# Mutating an antibody Fv against a DUF1508 protein

The target was a DUF1508 domain-containing protein from Pseudomonadota, possibly a single domain of it. Its site combined strands and loops, mixing acidic, aromatic and small polar side chains.

Target sequence: MKEGTYLYDGEIECDIRIVRSQIRWGTGDDGDEPRVRCDVEKDTFYVQYGSTSERGIFNAESDGFESLEEALTQVARTTIGPTICWA

Starting Fv: VH: QVQLVQSGAEVRKPGASVTVSCKTSGYKLRPRPMVWVRQAPGQGLEWMGVIQRIGDSTYFAQKFKGRVTLTRDTSTSTVFMELSSLRSDDTAIYYCARLNKVKVDDIIFFAIAFWGQGTLVTVSS VL: DIVMTQSPLSLPVTPGEAASISCRSSQSLLLFNGKFPLDWYLQKPGQSPQLLIYLGSKLNTGVPHRFSGSGSGTEFTLKISRVEAEDVGVYYCMQKLSRITFGQGTKVEIK

This is the structural model for those sequences.
Amino acid sequence: MKEGTYLYDGEIECDIRIVRSQIRWGTGDDGDEPRVRCDVEKDTFYVQYGSTSERGIFNAESDGFESLEEALTQVARTTIGPTICWA
Amino acid sequence: QVQLVQSGAEVRKPGASVTVSCKTSGYKLRPRPMVWVRQAPGQGLEWMGVIQRIGDSTYFAQKFKGRVTLTRDTSTSTVFMELSSLRSDDTAIYYCARLNKVKVDDIIFFAIAFWGQGTLVTVSS
Amino acid sequence: DIVMTQSPLSLPVTPGEAASISCRSSQSLLLFNGKFPLDWYLQKPGQSPQLLIYLGSKLNTGVPHRFSGSGSGTEFTLKISRVEAEDVGVYYCMQKLSRITFGQGTKVEIK
Repeated sequence: MKEGTYLYDGEIECDIRIVRSQIRWGTGDDGDEPRVRCDVEKDTFYVQYGSTSERGIFNAESDGFESLEEALTQVARTTIGPTICWA
Repeated sequence: QVQLVQSGAEVRKPGASVTVSCKTSGYKLRPRPMVWVRQAPGQGLEWMGVIQRIGDSTYFAQKFKGRVTLTRDTSTSTVFMELSSLRSDDTAIYYCARLNKVKVDDIIFFAIAFWGQGTLVTVSS
Repeated sequence: DIVMTQSPLSLPVTPGEAASISCRSSQSLLLFNGKFPLDWYLQKPGQSPQLLIYLGSKLNTGVPHRFSGSGSGTEFTLKISRVEAEDVGVYYCMQKLSRITFGQGTKVEIK
């Protein structure tokens, strides 16, 4: 959907992307918020964070956003936000 | 309750291929990230690869690239691991495992929380 | 690949004693948000592995509180405050910063 890079430790170029899903992940067996939440058919955007040690691997993600614009706005507010360069 | 049920033990000759299936049982879930981990007799755990939840993208441990394929059949809630060009040192118990999401602050990470029962694959001449 | 080195590899313990297992990574596991993608697993004899600790220090649901995890950077520790007979098995640390790798395992057994 949308791809770019961020800098780890101000130096290491890492991947970042925003992907679209027709399903919002529930929390199922997760003990965090809320303890049980089913998957929902809902157009959802996820920010996926690239590994700090290897390009092409994504090992963390945001919670789901309702739009690309919301995802862009919220990721810009994170500690790596100022380093993001979108393609 | 989520259970991962793997296919039964396999015996193969060197040079052949094997496929192990891993079905989510008891509670149908949409695709989740799934990993494969093997354990040779008397040895430790060795990660083989992962199939992701969105787009079924995969990546593998370097030693298995080119020999392992991971696929998913969503209609049956089943993931398949195929290992080709088998050698005797591929004899191991092969585990599938599902990642749970764990949230810290605003970031979701994944932890391997549900493991299949393991499938013994024996490669001998 | 990130190499995970455990010590000791064998740990005979008396029931009721504390046990401590260390795990060292070949590079820092620090993420941009200050967390460490370092997990601990126990494989009891004849069983599949089970998750004990995730992200360095968080206790998985249902795991007894005698287990704790700590550490940062490249050095991580799993502690069992009072070892019980059911704690026997092989303990593995695992990093998930990139391509997953496990430590060699630490076999804990009753002496």

H: and L: mark the binder's heavy and light chains, each numbered sequentially; unprefixed residues belong to the target. Each variant was built on and compared with the working design, the best so far. All structures and binding effects here are computed estimates that experiments would have to confirm.

## L:Q27T

L:Q27, in CDR-L1, only grazed S53. With threonine there, computed binding stayed about level, and the starting design was kept. The shorter side chain made no steady contact, suggesting that the glutamine had contributed little.

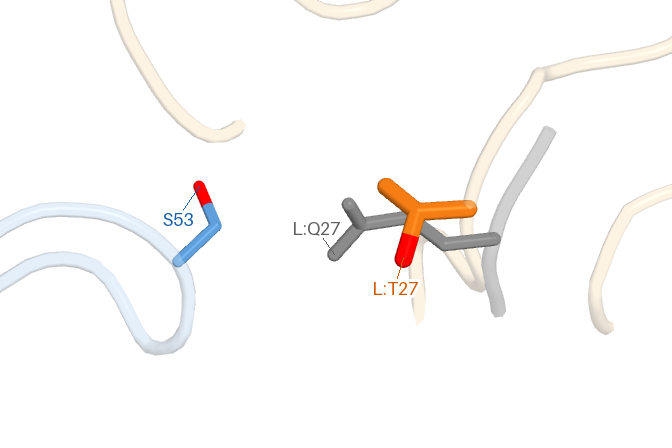
L:Q27T near S53, with the old side chain gray, the new one orange and target residues blue. Throughout, dashed lines are the polar contacts of just the one model drawn; the text follows the consensus of the predictions, so the two can differ.

## H:K101T + H:F114Y + L:K96N

In CDR-H3, H:K101 packed against W25 and H:F114 against D29, while L:K96 brushed N59. The variant was predicted to bind far worse. Its new residues made only glancing contacts, H:P33 and H:F110 left W25, and H:R98 lost its salt bridge to D29. Loosening around this target loop probably mattered, though no single mutation could be blamed.

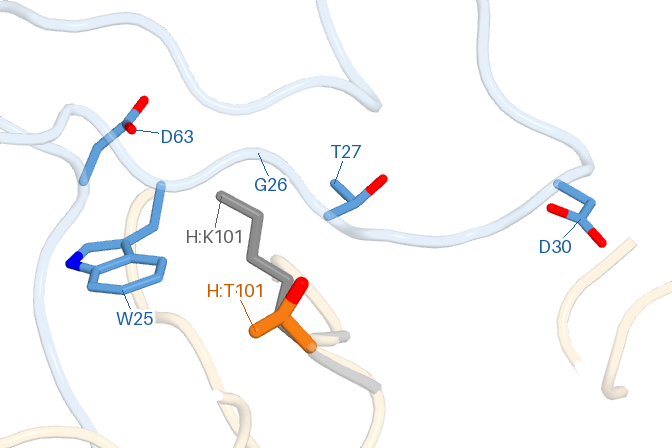
H:K101T with W25, G26, T27, D30 and D63.

## H:R53Y + H:F110H + L:L97R

H:R53, in CDR-H2, and H:F110, in CDR-H3, both contacted W25 and E61, the arginine forming a salt bridge to the latter. L:L97, in CDR-L3, packed against S53 and made backbone hydrogen bonds to S51 and N59. This combination came out far behind in the prediction. No reliable pose emerged, so the missing arginine charge was only one possible cause.

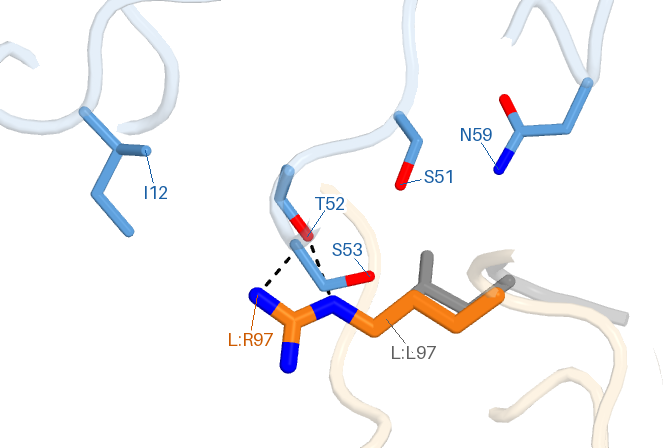
L:L97R with S51, T52, S53 and N59.

## H:R53Y + H:I108S + H:F109E

Here the same arginine replacement joined mutations in CDR-H3, where H:I108 lay along E61, S62 and D63, pairing backbones with E61, and H:F109 covered A60. Computed binding fell steeply, and the complex could not be placed confidently. Removing a positive charge and adding a negative one may have suited this acidic stretch poorly.

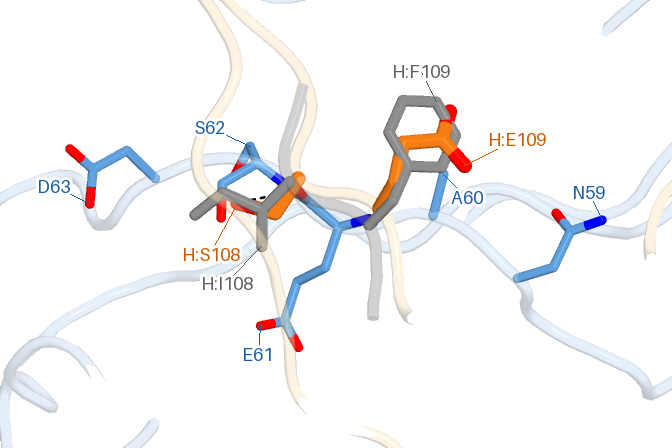
H:I108S + H:F109E with N59, A60, E61, S62 and D63.

## H:Y27F + H:P33E + H:D106E

In CDR-H1, H:Y27 had no steady contact and H:P33 rested against W25; H:D106 skimmed E61 through D63. The variant greatly underperformed in silico. Without a dependable pose the cause stayed open, but exchanging a rigid, nonpolar proline for a charge beside tryptophan was the least conservative change.

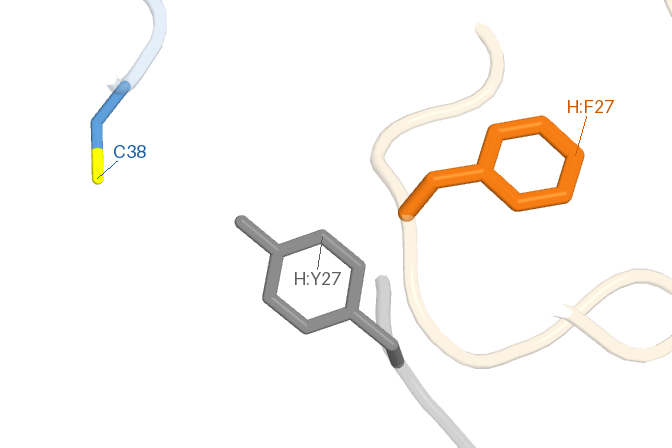
H:Y27F near C38, with the variant laid onto the earlier design's pose.

## H:P31W + H:R53L + H:I107S

H:P31 made no lasting contact, H:R53 linked W25 and E61, and H:I107 packed against Y49. Together, these mutations were predicted to bind worse. In a shifted pose, H:W31 reached I23 and W25, and H:L53 still touched W25. However, the E61 salt bridge and the H:I107 packing disappeared, and H:P33 and H:F110 left W25. The added aromatic surface apparently could not compensate.

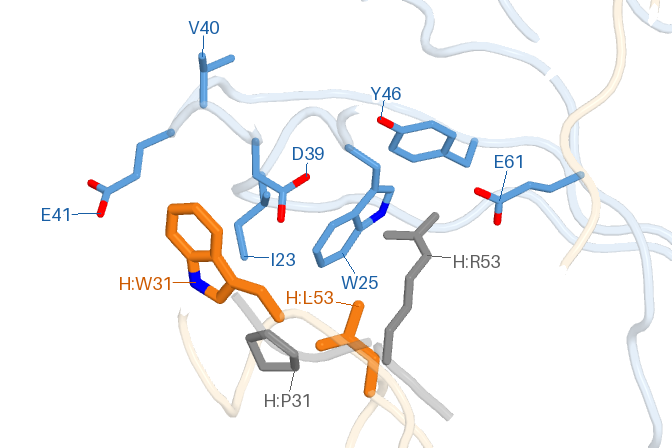
H:R53L + H:P31W with I23, W25, D39, E41 and E61.

## H:R30Y + L:L30Q + L:L97W

H:R30 packed against D39 and formed a salt bridge with E41. L:L30 made a backbone hydrogen bond to Y8, and L:L97 sat against S53. Computed binding went down. Yet H:Y30 hydrogen-bonded to E41, L:Q30 kept the backbone bond, and L:W97 spread over Y8, S51 and T52. Losing the salt bridge may have outweighed the extra packing, but the contacts gave no clear answer.

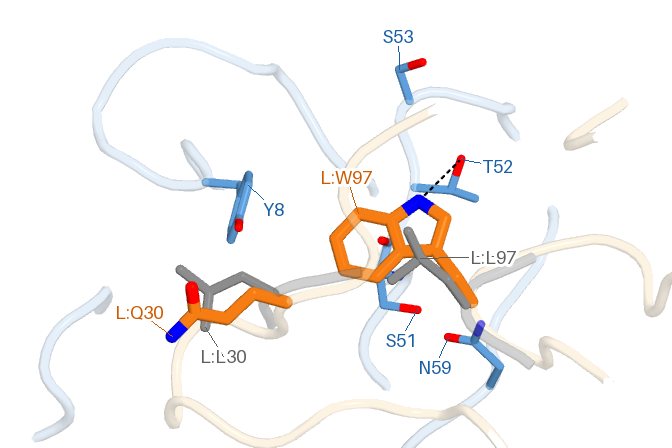
L:L97W + L:L30Q with Y8, S51, T52, S53 and N59.

## L:L97N

Besides its backbone bonds to S51 and N59, L:L97 pressed a nonpolar side chain against S53. Asparagine came out ahead in the prediction, and this variant became the working design. L:N97 kept those bonds and added hydrogen bonds to T52 and S53, so its amide plausibly suited the hydroxyl-rich loop. Elsewhere, H:R32 gained a salt bridge to D29 and H:I54 met S21.

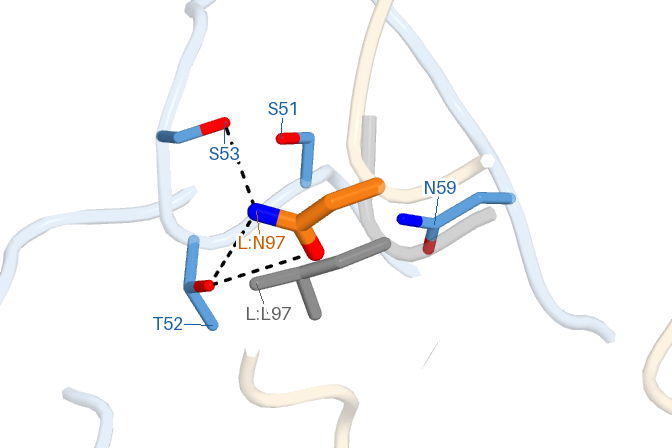
L:L97N with S51, T52, S53 and N59.

## L:R99H

L:R99, in CDR-L3, formed a salt bridge with E54. The histidine variant was predicted to bind worse. L:H99 hydrogen-bonded to E54 and packed against I57, but a shorter, mostly neutral side chain was probably a poor substitute for the charge pair.

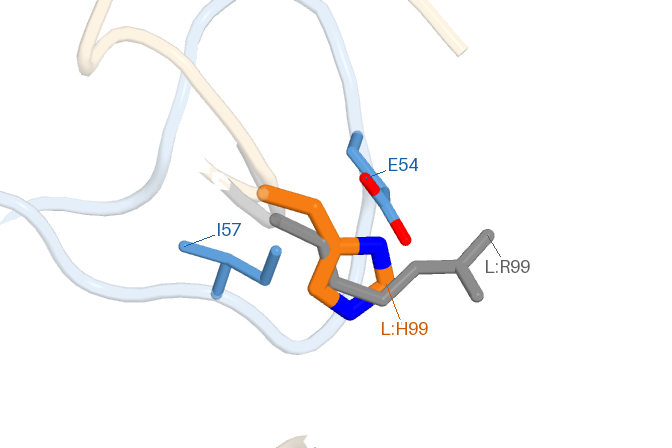
L:R99H with E54 and I57.

## L:N97D

L:N97 hydrogen-bonded to S51, T52, S53 and N59. Aspartate performed about equally in silico, so asparagine stayed. L:D97 bonded to the same residues, suggesting that this loop could accommodate either a small amide or a carboxylate.

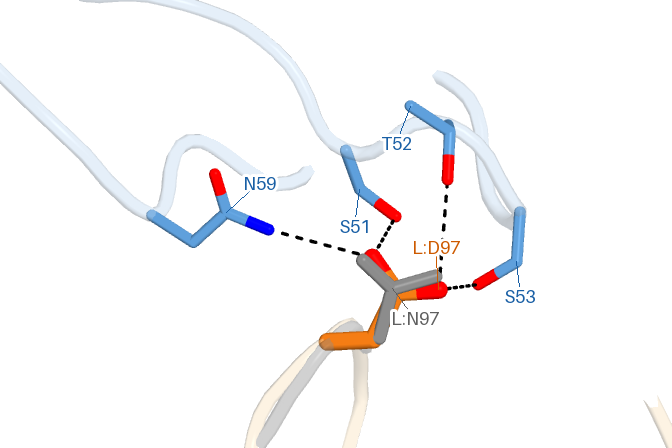
L:N97D with S51, T52, S53 and N59.

## H:R32N + H:I108R + H:F114T

H:R32, in CDR-H1, lay against W25 and formed salt bridges with D29, D30 and D39. H:I108 packed against E61 and D63, and H:F114 against D30. Computed binding dropped sharply. H:R108 kept the backbone bond to E61 and paired with D63, but H:N32 and H:T114 held no steady contacts. Losing an arginine that served both tryptophan and aspartates was a likely contributor.

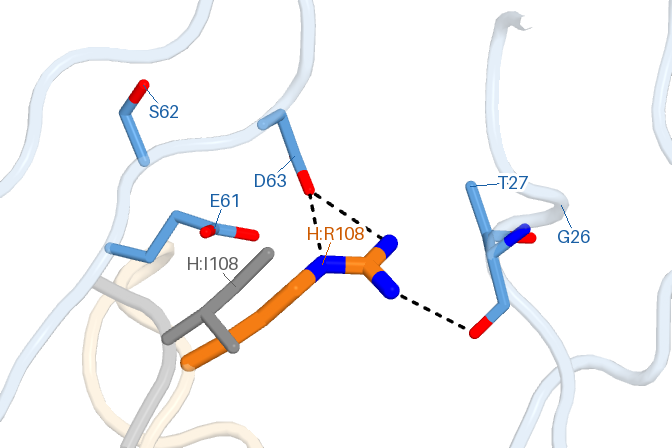
H:I108R with G26, T27, E61, S62 and D63.

## H:R53A

This mutation alone removed the side chain that packed against W25 and paired with E61. The variant fell far behind in the prediction. Alanine reached neither residue, the pose shifted, and H:R32 and H:P33 also lost W25. The arginine therefore seemed to position its neighbours as well as supplying its own contacts.

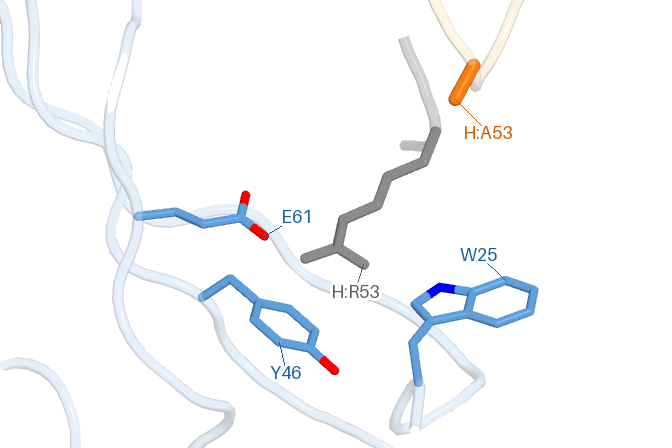
H:R53A with W25, Y46 and E61.

## H:R32V + H:R53I + L:N97L

Both arginines touched W25 and nearby acids, while L:N97 hydrogen-bonded to T52 and S53. With all three made aliphatic, the variant was predicted to bind far worse. Neither H:V32 nor H:I53 held a contact, and L:L97 returned to packing against S53. The shifted pose brought H:P31 and H:I54 onto W25 and H:K101 to E61, evidently without replacing what the arginines had provided.

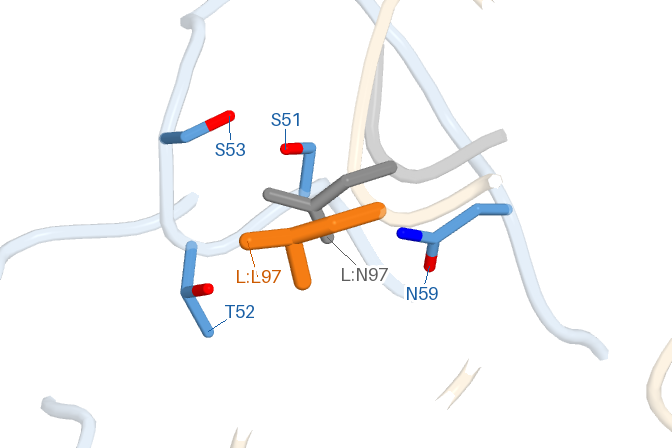
L:N97L with S51, T52, S53 and N59.

## H:F110L + L:L31N + L:S98H

H:F110 packed against W25, N59 and E61, L:L31 against N59, and L:S98 against E54. These mutations underperformed by a wide margin in silico and yielded no trustworthy pose. The earlier variant lacking H:F110 had fared similarly, hinting that its ring mattered, although it was never changed alone.

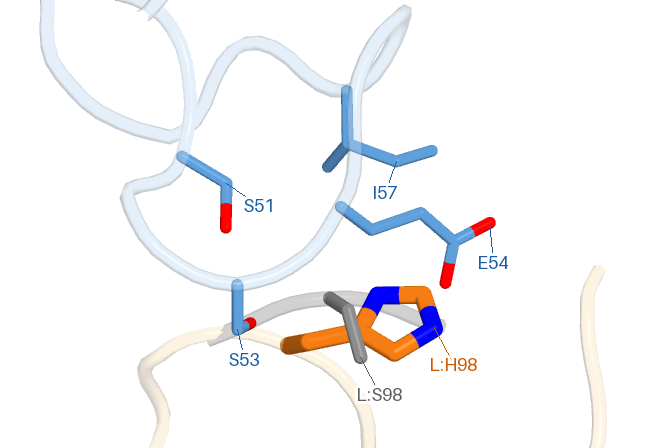
L:S98H with S51, S53, E54 and I57.

## H:I108V + H:F109M + L:N97L

H:I108 contacted E61 and D63, H:F109 covered A60, and L:N97 bonded to T52 and S53. Computed binding hardly moved, and the working design stood. H:V108 and L:L97 preserved the backbone bonds, while H:M109 only brushed N59 and A60. The contacts did not explain why giving up asparagine cost so little here; its advantage may have depended on the other residues.

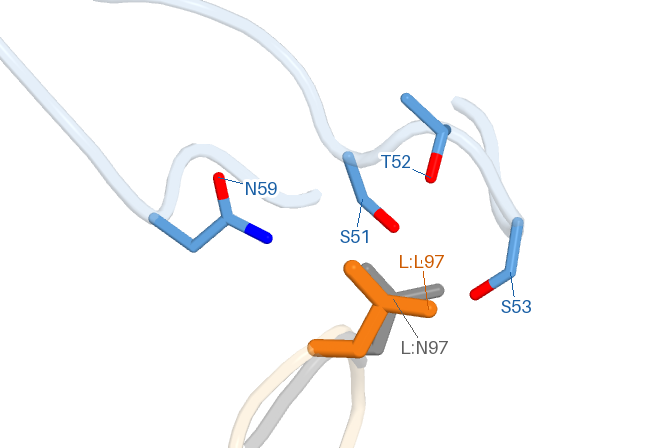
L:N97L with S51, T52, S53 and N59.

## L:Q27Y

L:Q27 still lay at the rim, just reaching S53. Tyrosine was predicted to bind about as well and was not adopted. It too merely grazed S53, so, as with threonine, the position seemed too peripheral to matter.

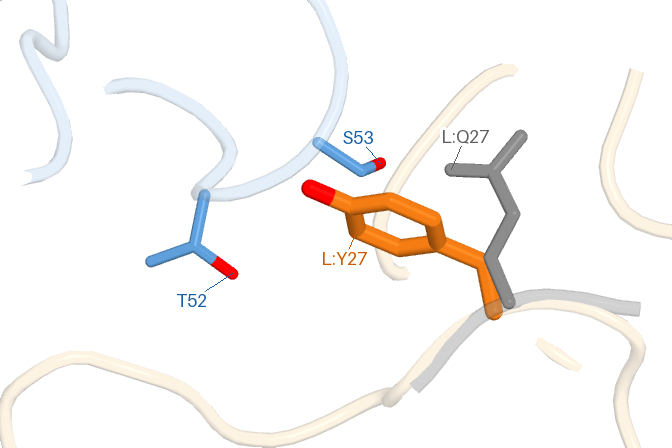
L:Q27Y with T52 and S53.

## H:I54L

H:I54, in CDR-H2, packed against V19 and S21. Its isomer leucine came out behind in the prediction. H:L54 lost V19 and scarcely reached S21, suggesting that isoleucine's branch close to the backbone fitted this strand better.

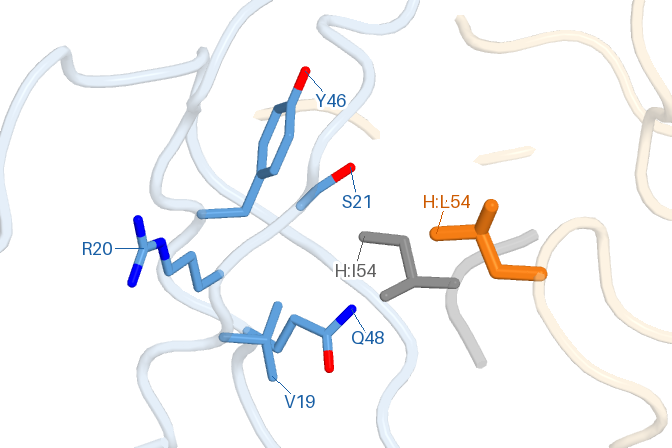
H:I54L with V19, R20, S21, Y46 and Q48.

## H:S57E + H:Y59T + H:I108Y

In CDR-H2, H:S57 had no steady partner and H:Y59 packed against I57; H:I108 lay along E61 and D63. Computed binding went up, and all three mutations entered the working design. H:E57 formed a salt bridge with R17, and H:Y108 packed against S62 and D63 while keeping the backbone bond to E61. H:T59 only brushed I57. The new charge pair and aromatic packing were both plausible contributors, but neither was tested separately.

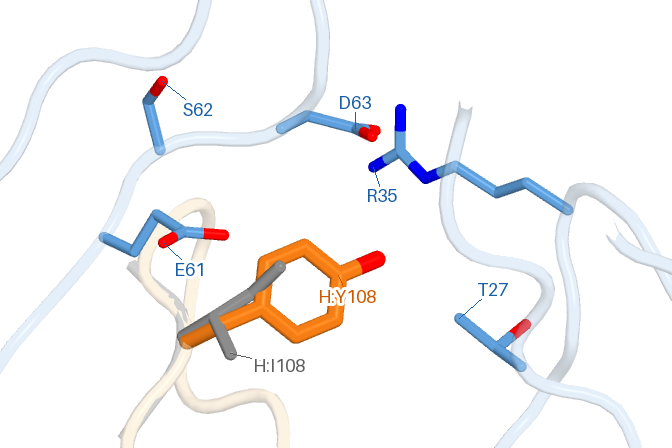
H:I108Y with T27, R35, E61, S62 and D63.

## The final design and what the target favors

The best design carried L:L97N + H:S57E + H:Y59T + H:I108Y. It was predicted to bind far better than the start, with a confidently modelled interface.

Final Fv: VH: QVQLVQSGAEVRKPGASVTVSCKTSGYKLRPRPMVWVRQAPGQGLEWMGVIQRIGDETTFAQKFKGRVTLTRDTSTSTVFMELSSLRSDDTAIYYCARLNKVKVDDIYFFAIAFWGQGTLVTVSS VL: DIVMTQSPLSLPVTPGEAASISCRSSQSLLLFNGKFPLDWYLQKPGQSPQLLIYLGSKLNTGVPHRFSGSGSGTEFTLKISRVEAEDVGVYYCMQKNSRITFGQGTKVEIK

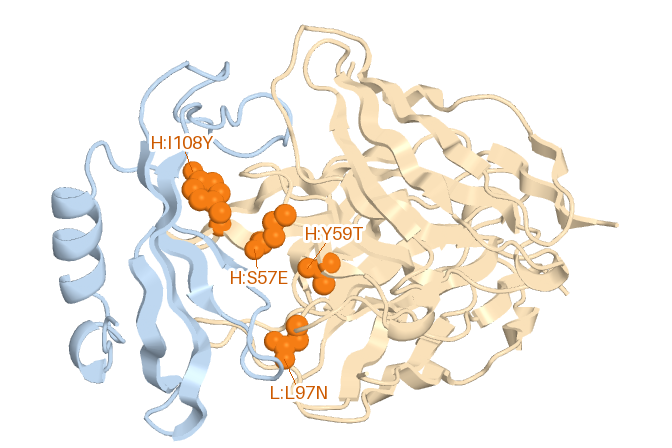
The final complex, with the target pale blue, the binder pale orange and side chains differing from the start as orange spheres.

The predictions favored enclosing W25 with H:R32, H:P33, H:R53, H:K101 and H:F110, and meeting the target's acids with arginines. H:R53 at E61 and L:R99 at E54 had support from single mutations; H:R30 at E41 and H:R32 at D39 were changed only in combinations. An acid at H:57, opposite R17, was part of a favored set.

They also favored isoleucine at H:54 and a small hydrogen-bonding side chain at L:97, although leucine was tolerated there in one combination. H:108 accommodated isoleucine, valine or tyrosine, each keeping the backbone bond to E61, and L:27 was permissive.

The predictions argued against trading the interface arginines for neutral residues, thinning the packing around W25, or assuming that added bulk would make up for a lost salt bridge.